Nanobody mutations against the nitrite reductase small subunit NirD

The target is the bacterial nitrite reductase small subunit NirD.

Target sequence: MNAVVSESNDWLEIGKIEDIPKLGSRVVKRAEGDIAIFRNSDNEVFALLNRCPHKGGPLSEGIVYGKTVTCPMHNWCLGLNNGEAVAPDEGCTPTYPIKIEGEKVFLSLQQQNDCEAETE

Starting nanobody, numbered sequentially along the chain: EVQLLESGGGLVQPGGSLRLSCAASGRTFSTYFMAWFRQAPGKERELVSEISPNGFTVYADSVKGRFTISRDNSKNTLYLQMNSLKPEDTAVYYCNAISVIGLDSDDYWGQGTLVTVSS

Co-folded model of the target and the binder:
Amino acid sequence: MNAVVSESNDWLEIGKIEDIPKLGSRVVKRAEGDIAIFRNSDNEVFALLNRCPHKGGPLSEGIVYGKTVTCPMHNWCLGLNNGEAVAPDEGCTPTYPIKIEGEKVFLSLQQQNDCEAETE
Amino acid sequence: EVQLLESGGGLVQPGGSLRLSCAASGRTFSTYFMAWFRQAPGKERELVSEISPNGFTVYADSVKGRFTISRDNSKNTLYLQMNSLKPEDTAVYYCNAISVIGLDSDDYWGQGTLVTVSS
Repeated sequence: MNAVVSESNDWLEIGKIEDIPKLGSRVVKRAEGDIAIFRNSDNEVFALLNRCPHKGGPLSEGIVYGKTVTCPMHNWCLGLNNGEAVAPDEGCTPTYPIKIEGEKVFLSLQQQNDCEAETE
Repeated sequence: EVQLLESGGGLVQPGGSLRLSCAASGRTFSTYFMAWFRQAPGKERELVSEISPNGFTVYADSVKGRFTISRDNSKNTLYLQMNSLKPEDTAVYYCNAISVIGLDSDDYWGQGTLVTVSS
């Protein structure tokens, strides 16, 4: 039996970049809370908690443009790189590290920004 | 497809310990988020603990410091060590698995194992 350490920073292979629609997203489902994986037109990939800070709507259904996603509920724009609402709106959602090696996409579950996750 | 089978439940006195096991069969266990949920009579099912494929763990506040989740990928088995058990821990405990590979969202559940903590 191996003891489990909560400080792991190992990368999880979650798929290939081609699995993520350009200007779209795919969702990593988890018991703790879903993570939306976004791909923009430049093939940059970002991971955010799939929850808009305003009303909890699924960011995965939002419109991706550059380094932002527009939440479908009330058109809040969030930065994909930092999870922060674009002014004048306020709020944030957790973001997570992404690494691309060749065509493979890796996700880290260690939150990269200072945003506190909202409770469900 | 993954099949999950829980074991290790039973009747225990307050302050006691139990170790739950969940044996997984089917596709590669090592690529799944594994979790324990519990459901007490008349309550909604709640997350107890989650462990990622690479060992990152999360615990509900009510069990932190008393329960330890672990996995043995070589045996395709998930564990929950439950110490300092309280009557409020009484519930049916369920094993849950969610694939992360290929951005697949299918999840799988066991049938549950009953834990009763009673003086």

None of these binders has been made or assayed, and all structures and binding effects are computed predictions.

Design 1. In terms of binding the target, P53R presumably makes the binder inferior to the starting design, which remains the template for further mutations. Pro53 in CDR2 rests against the target's strand residue Leu12, whereas the arginine variant has no reliable pose. A long, charged side chain may suit neither this nonpolar contact nor the shape of the loop.

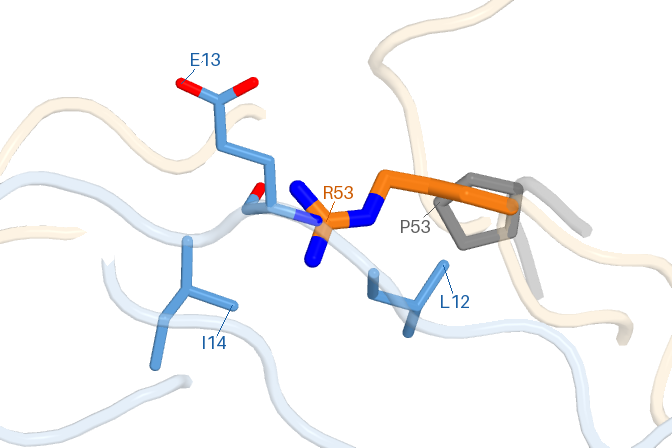
P53R overlaid on the template's pose near target Leu12, Glu13 and Ile14, with the old side chain gray, the new one orange and target residues blue. These views use one predicted model apiece and draw its polar contacts as dashes; the text counts only contacts that most of the models share.

Design 2. According to the prediction, the G55P variant binds better than the template, and it replaces it. Neither glycine nor proline at this CDR2 position touches the target consistently, though the binder's Phe33 gains a contact with target Val28. Proline restricts the backbone, so it may help indirectly by steadying the loop.

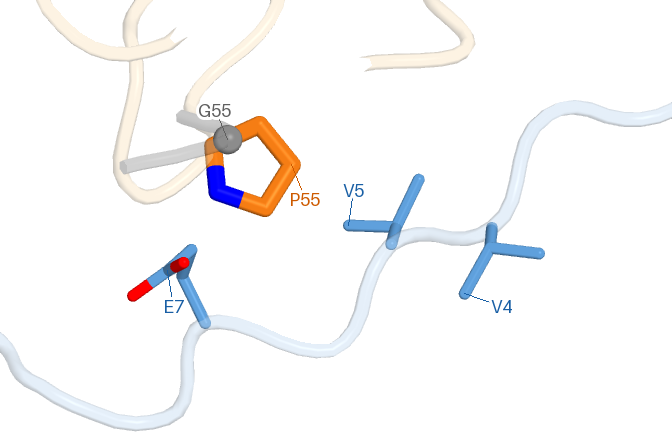
G55P with target Val4, Val5 and Glu7.

Design 3. For E50R, predicted affinity is far lower than the template's. Glu50 in CDR2 forms a salt bridge with target Arg30 and hydrogen bonds to the backbone of Ala31 and Glu32 in the same loop. With arginine, no dependable pose emerges. Reversing the charge probably removes an anchor that this template needs, so Glu50 stays.

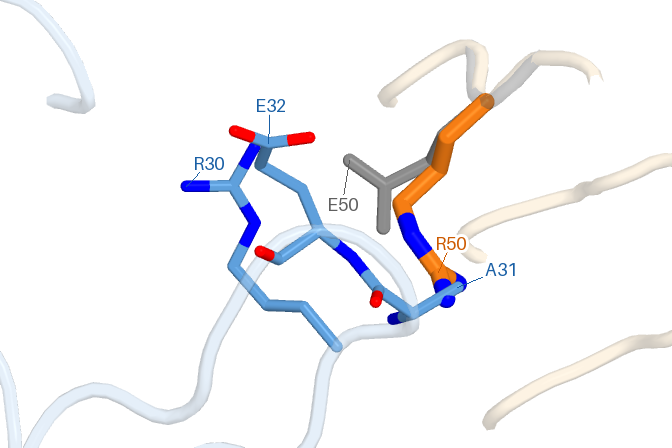
E50R overlaid on the template's pose beside target Arg30, Ala31 and Glu32.

Design 4. Together, I98W and L103F boost predicted affinity, and both CDR3 mutations enter the template. Trp98 keeps isoleucine's packing on target Lys29 and Arg30, reaches Ala31 and hydrogen bonds to the Lys29 backbone. Leu103 touches only target Ile14 and Arg26, while Phe103 adds Asp19, Ile20, Val28 and Ile37, plus a backbone-to-backbone hydrogen bond with Ile14. The ring seems to fill a largely hydrophobic pocket. Nearby, the binder's Val100 moves from Leu12 to Val28, and its Asp107 gains a salt bridge to Lys29 as its Asp104 loses one to Arg26. The gain cannot be assigned to either mutation alone.

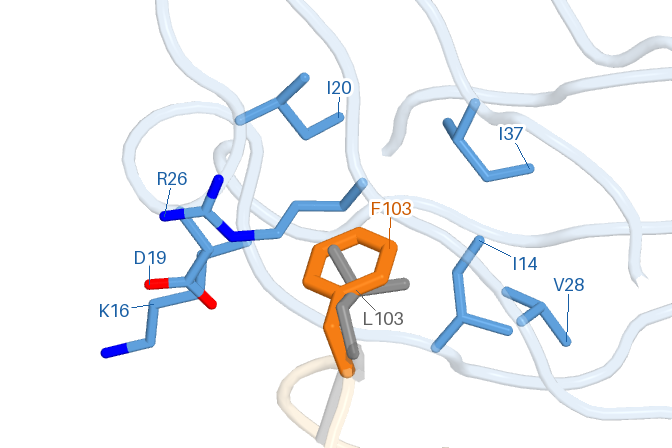
L103F among target Ile14, Asp19, Ile20, Arg26, Val28 and Ile37.

Design 5. The F56N variant is expected to bind worse than the template and is dropped. Phe56 in CDR2 lies against the target's loop residues Leu109 and Gln110, but asparagine only grazes Leu109. The smaller, polar side chain probably covers too little of this surface, and a new contact between binder Asn54 and target Asp10 does not compensate.

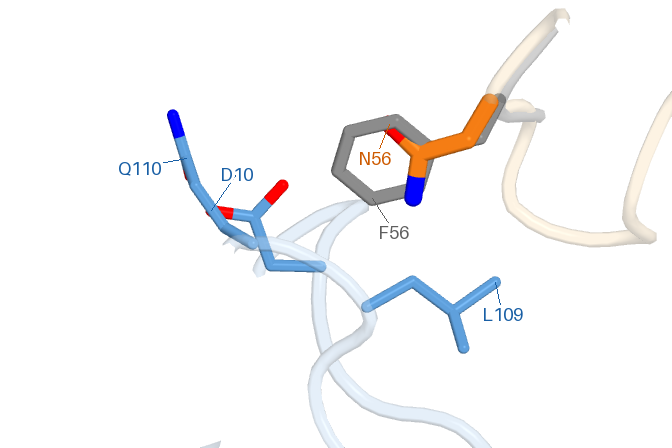
F56N with target Asp10, Leu109 and Gln110.

Design 6. Combining N54D and F103W presumably makes the binder far inferior to the template, and neither is kept. Asn54 in CDR2 hydrogen bonds to the backbone of target Asn9. Aspartate loses that bond and, while touching Leu12, puts a negative charge near Asp10. Trp103 retains phenylalanine's contacts and adds target Gly15 and a hydrogen bond to the Lys16 backbone. Repulsion at position 54 is a plausible cause, but the larger ring could also contribute.

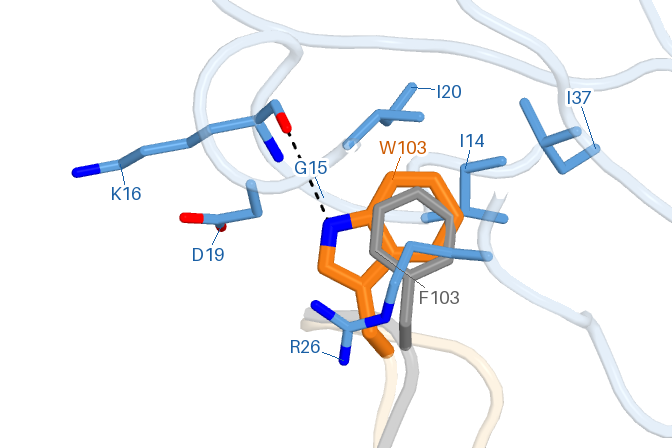
F103W with target Ile14, Gly15, Lys16, Asp19, Ile20, Arg26 and Ile37.

Design 7. According to the prediction, the N54L variant binds worse than the template. Leucine packs against target Asp10, Trp11 and Leu12 but gives up the hydrogen bond to Asn9. A neutral polar group appears more useful beside this loop than extra nonpolar contact, and Asn54 stays.

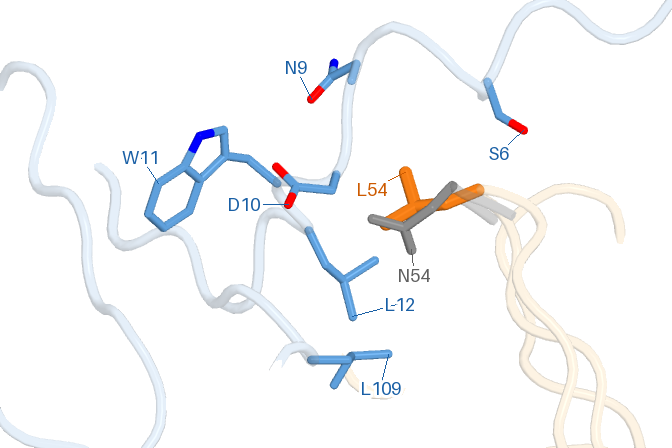
N54L near target Asn9, Asp10, Trp11 and Leu12.

Design 8. For F103R, computed affinity falls far below the template's. Arginine makes no lasting contact with the target, so phenylalanine's pocket packing disappears, along with the backbone hydrogen bonds from binder positions 102 and 103 to target Ile14. Burying a charge among Ile14, Ile20, Val28 and Ile37 is probably too costly, even with Asp19 nearby. Phe103 is retained.

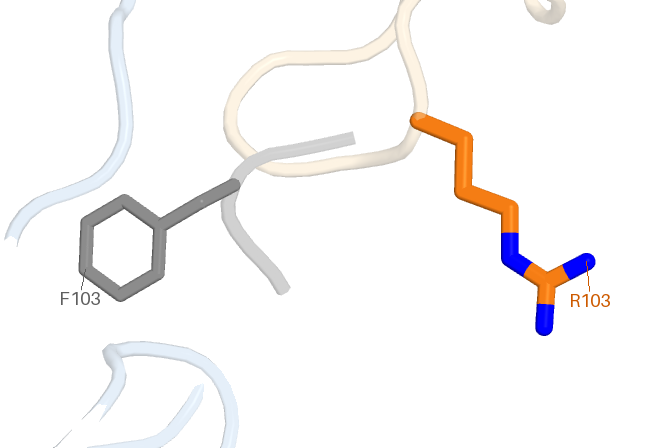
F103R with the template laid onto the variant's pose and no target residue near enough to draw.

Design 9. The P53V mutation severely compromises predicted affinity and is discarded. Valine only brushes the target's Leu12, on which proline packs. Since a small nonpolar replacement also loses ground, proline's ring and backbone constraint probably matter more than hydrophobicity alone.

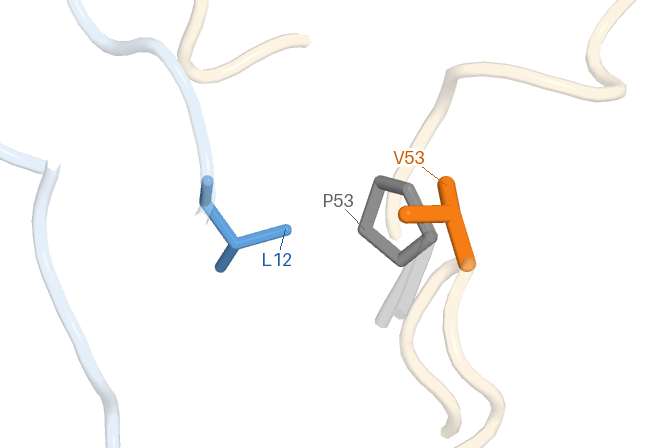
P53V beside target Leu12.

Design 10. The V100P variant is modelled to bind worse than the template. Val100 in CDR3 contacts target Val28, whereas proline contacts Leu12, and the binder's Phe103 loses its backbone hydrogen bond to Ile14. Proline may bend CDR3 out of register with that target strand, so valine stays.

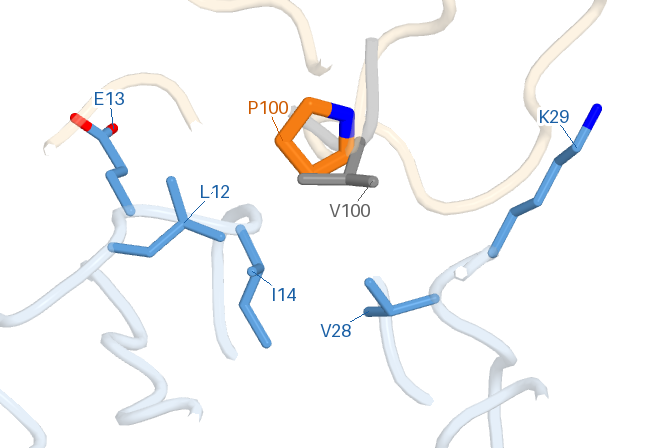
V100P with target Leu12, Ile14, Val28 and Lys29.

Design 11. In terms of binding, D107S presumably leaves the binder on par with the template, which is kept unchanged. The salt bridge from Asp107 in CDR3 to target Lys29 becomes a serine hydrogen bond to the same residue. A polar partner seems sufficient here, with or without a charge.

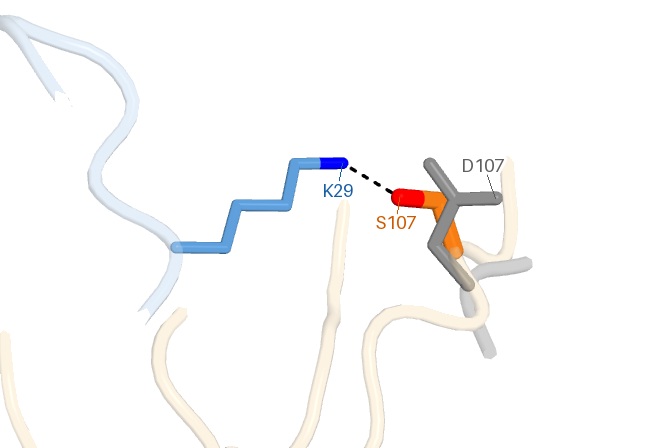
D107S beside target Lys29.

Design 12. According to the prediction, the N54Y variant binds far worse than the template and is set aside. Tyrosine trades the hydrogen bond to target Asn9 for packing on Asp10 and Leu12, and the binder's Pro53 loses contact with Leu12. The ring may crowd out its neighbor, and small gains in CDR3 packing do not make up for the losses. As with leucine, bulk seems a poor substitute for asparagine's amide.

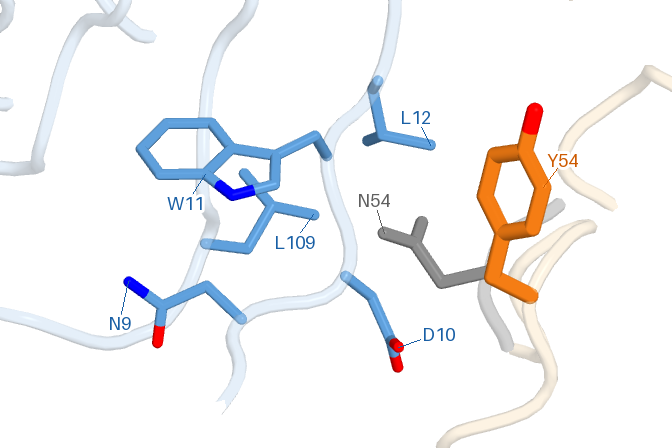
N54Y near target Asn9, Asp10, Trp11 and Leu12.

Design 13. With P53I and W98I together, predicted affinity is far lower than the template's, and neither is adopted. Ile53 still packs on target Leu12. Ile98 keeps target Lys29 and Arg30 but loses Ala31 and the backbone hydrogen bond. CDR3 also loses the Val100 contact with target Val28, the Phe103 bond to Ile14 and the Asp107 salt bridge to Lys29, although new backbone bonds form to target Trp11 and Val27. Tryptophan may help position the whole loop, but replacing Pro53 could also explain the drop.

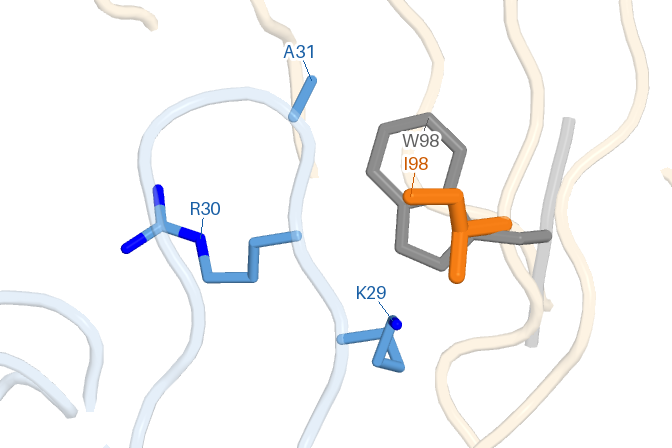
W98I with target Lys29, Arg30 and Ala31.

Design 14. The E50T mutation sharply compromises predicted affinity, so the template stands. Glu50 holds target Arg30 through a salt bridge and the Ala31 backbone through a hydrogen bond, while the threonine variant cannot be placed with confidence. A short, neutral side chain probably gives up this anchor without supplying another.

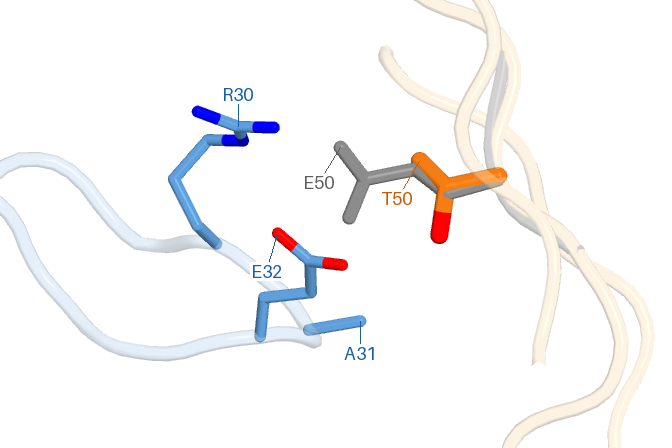
E50T overlaid on the template's pose beside target Arg30, Ala31 and Glu32.

Design 15. The W98F variant is predicted to bind far worse than the template and is not kept. Trp98 lies along target Lys29, Arg30 and Ala31 and hydrogen bonds to the Lys29 backbone, but phenylalanine yields no trustworthy pose. Aromatic character alone seems insufficient, pointing to the indole's size, its NH donor or both.

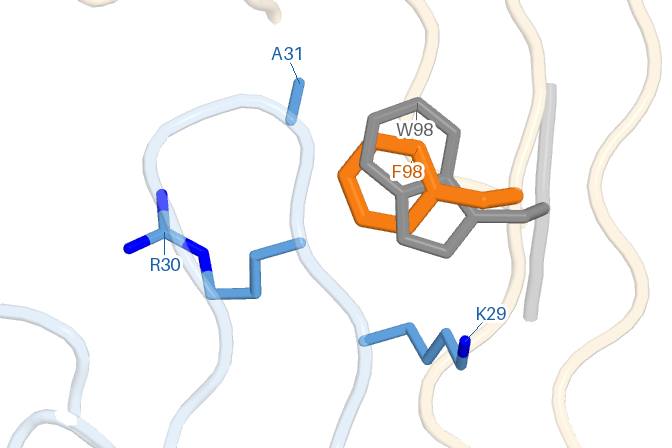
W98F with target Lys29, Arg30 and Ala31.

Design 16. E50R, now made alongside Trp98 and Phe103, presumably makes the binder superior to the template, and it is carried forward. The pose shifts. Arg50 replaces glutamate's bonds to target Arg30 and Ala31 with a salt bridge to Glu32 and packing on Leu109, despite lying near the like-charged Arg30. The binder's Phe33 and Ser52 gain target Asp10, and its Phe37 gains Glu32. Its Phe33, Leu47 and Pro53 lose contact with Arg30, Ala31 and Leu12, respectively. The same mutation gives a large predicted loss in design 3, so the aromatic CDR3 pair probably holds the binder well enough for it to settle on a different charge partner.

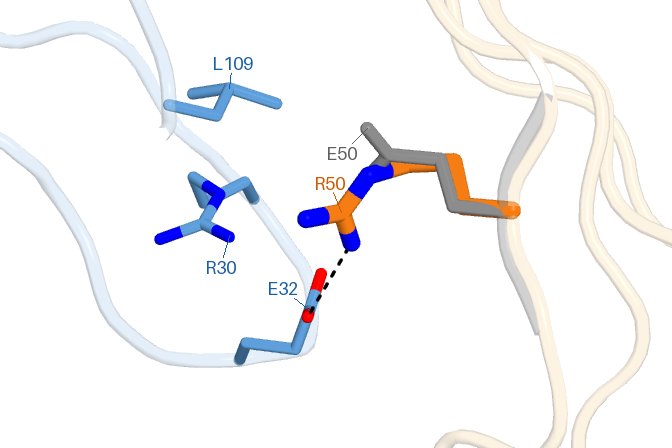
E50R with the previous template laid onto the new pose, near target Arg30, Glu32 and Leu109.

Design 16 is the best overall. It carries E50R, G55P, I98W and L103F, has a confidently modelled interface and is predicted to bind far better than the starting nanobody.

Final sequence: EVQLLESGGGLVQPGGSLRLSCAASGRTFSTYFMAWFRQAPGKERELVSRISPNPFTVYADSVKGRFTISRDNSKNTLYLQMNSLKPEDTAVYYCNAWSVIGFDSDDYWGQGTLVTVSS

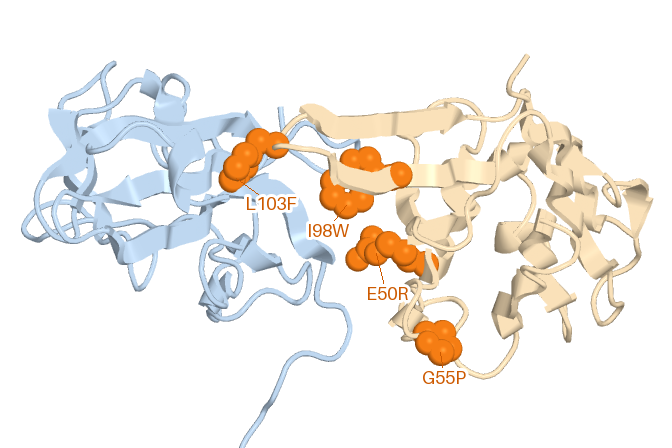
The final complex, with the target pale blue, the binder pale orange and the side chains that differ from the start as orange spheres.

The predictions favor a binder anchored through CDR3. Phe103 fills the target pocket lined by Ile14, Ile20 and Ile37, while the backbone at binder positions 102 and 103 pairs with Ile14. Trp98 covers target Leu12, Val28, Arg30 and Leu109 and bonds to the Lys29 backbone, and Val100 adds nonpolar packing beside it. Binder position 107 accepts either aspartate or serine.

In CDR2, the predictions favor proline at 53 and 55, asparagine at 54 and phenylalanine at 56, although the preferences at 53, 54 and 56 come from before the pose shift. Position 50 appears to need a long, charged side chain: glutamate for target Arg30 or, with the aromatic CDR3 pair in place, preferably arginine for Glu32. The changes to avoid are arginine at 103, phenylalanine at 98, proline at 100, threonine at 50, asparagine at 56, replacement of Pro53, and bulky or possibly acidic residues at 54.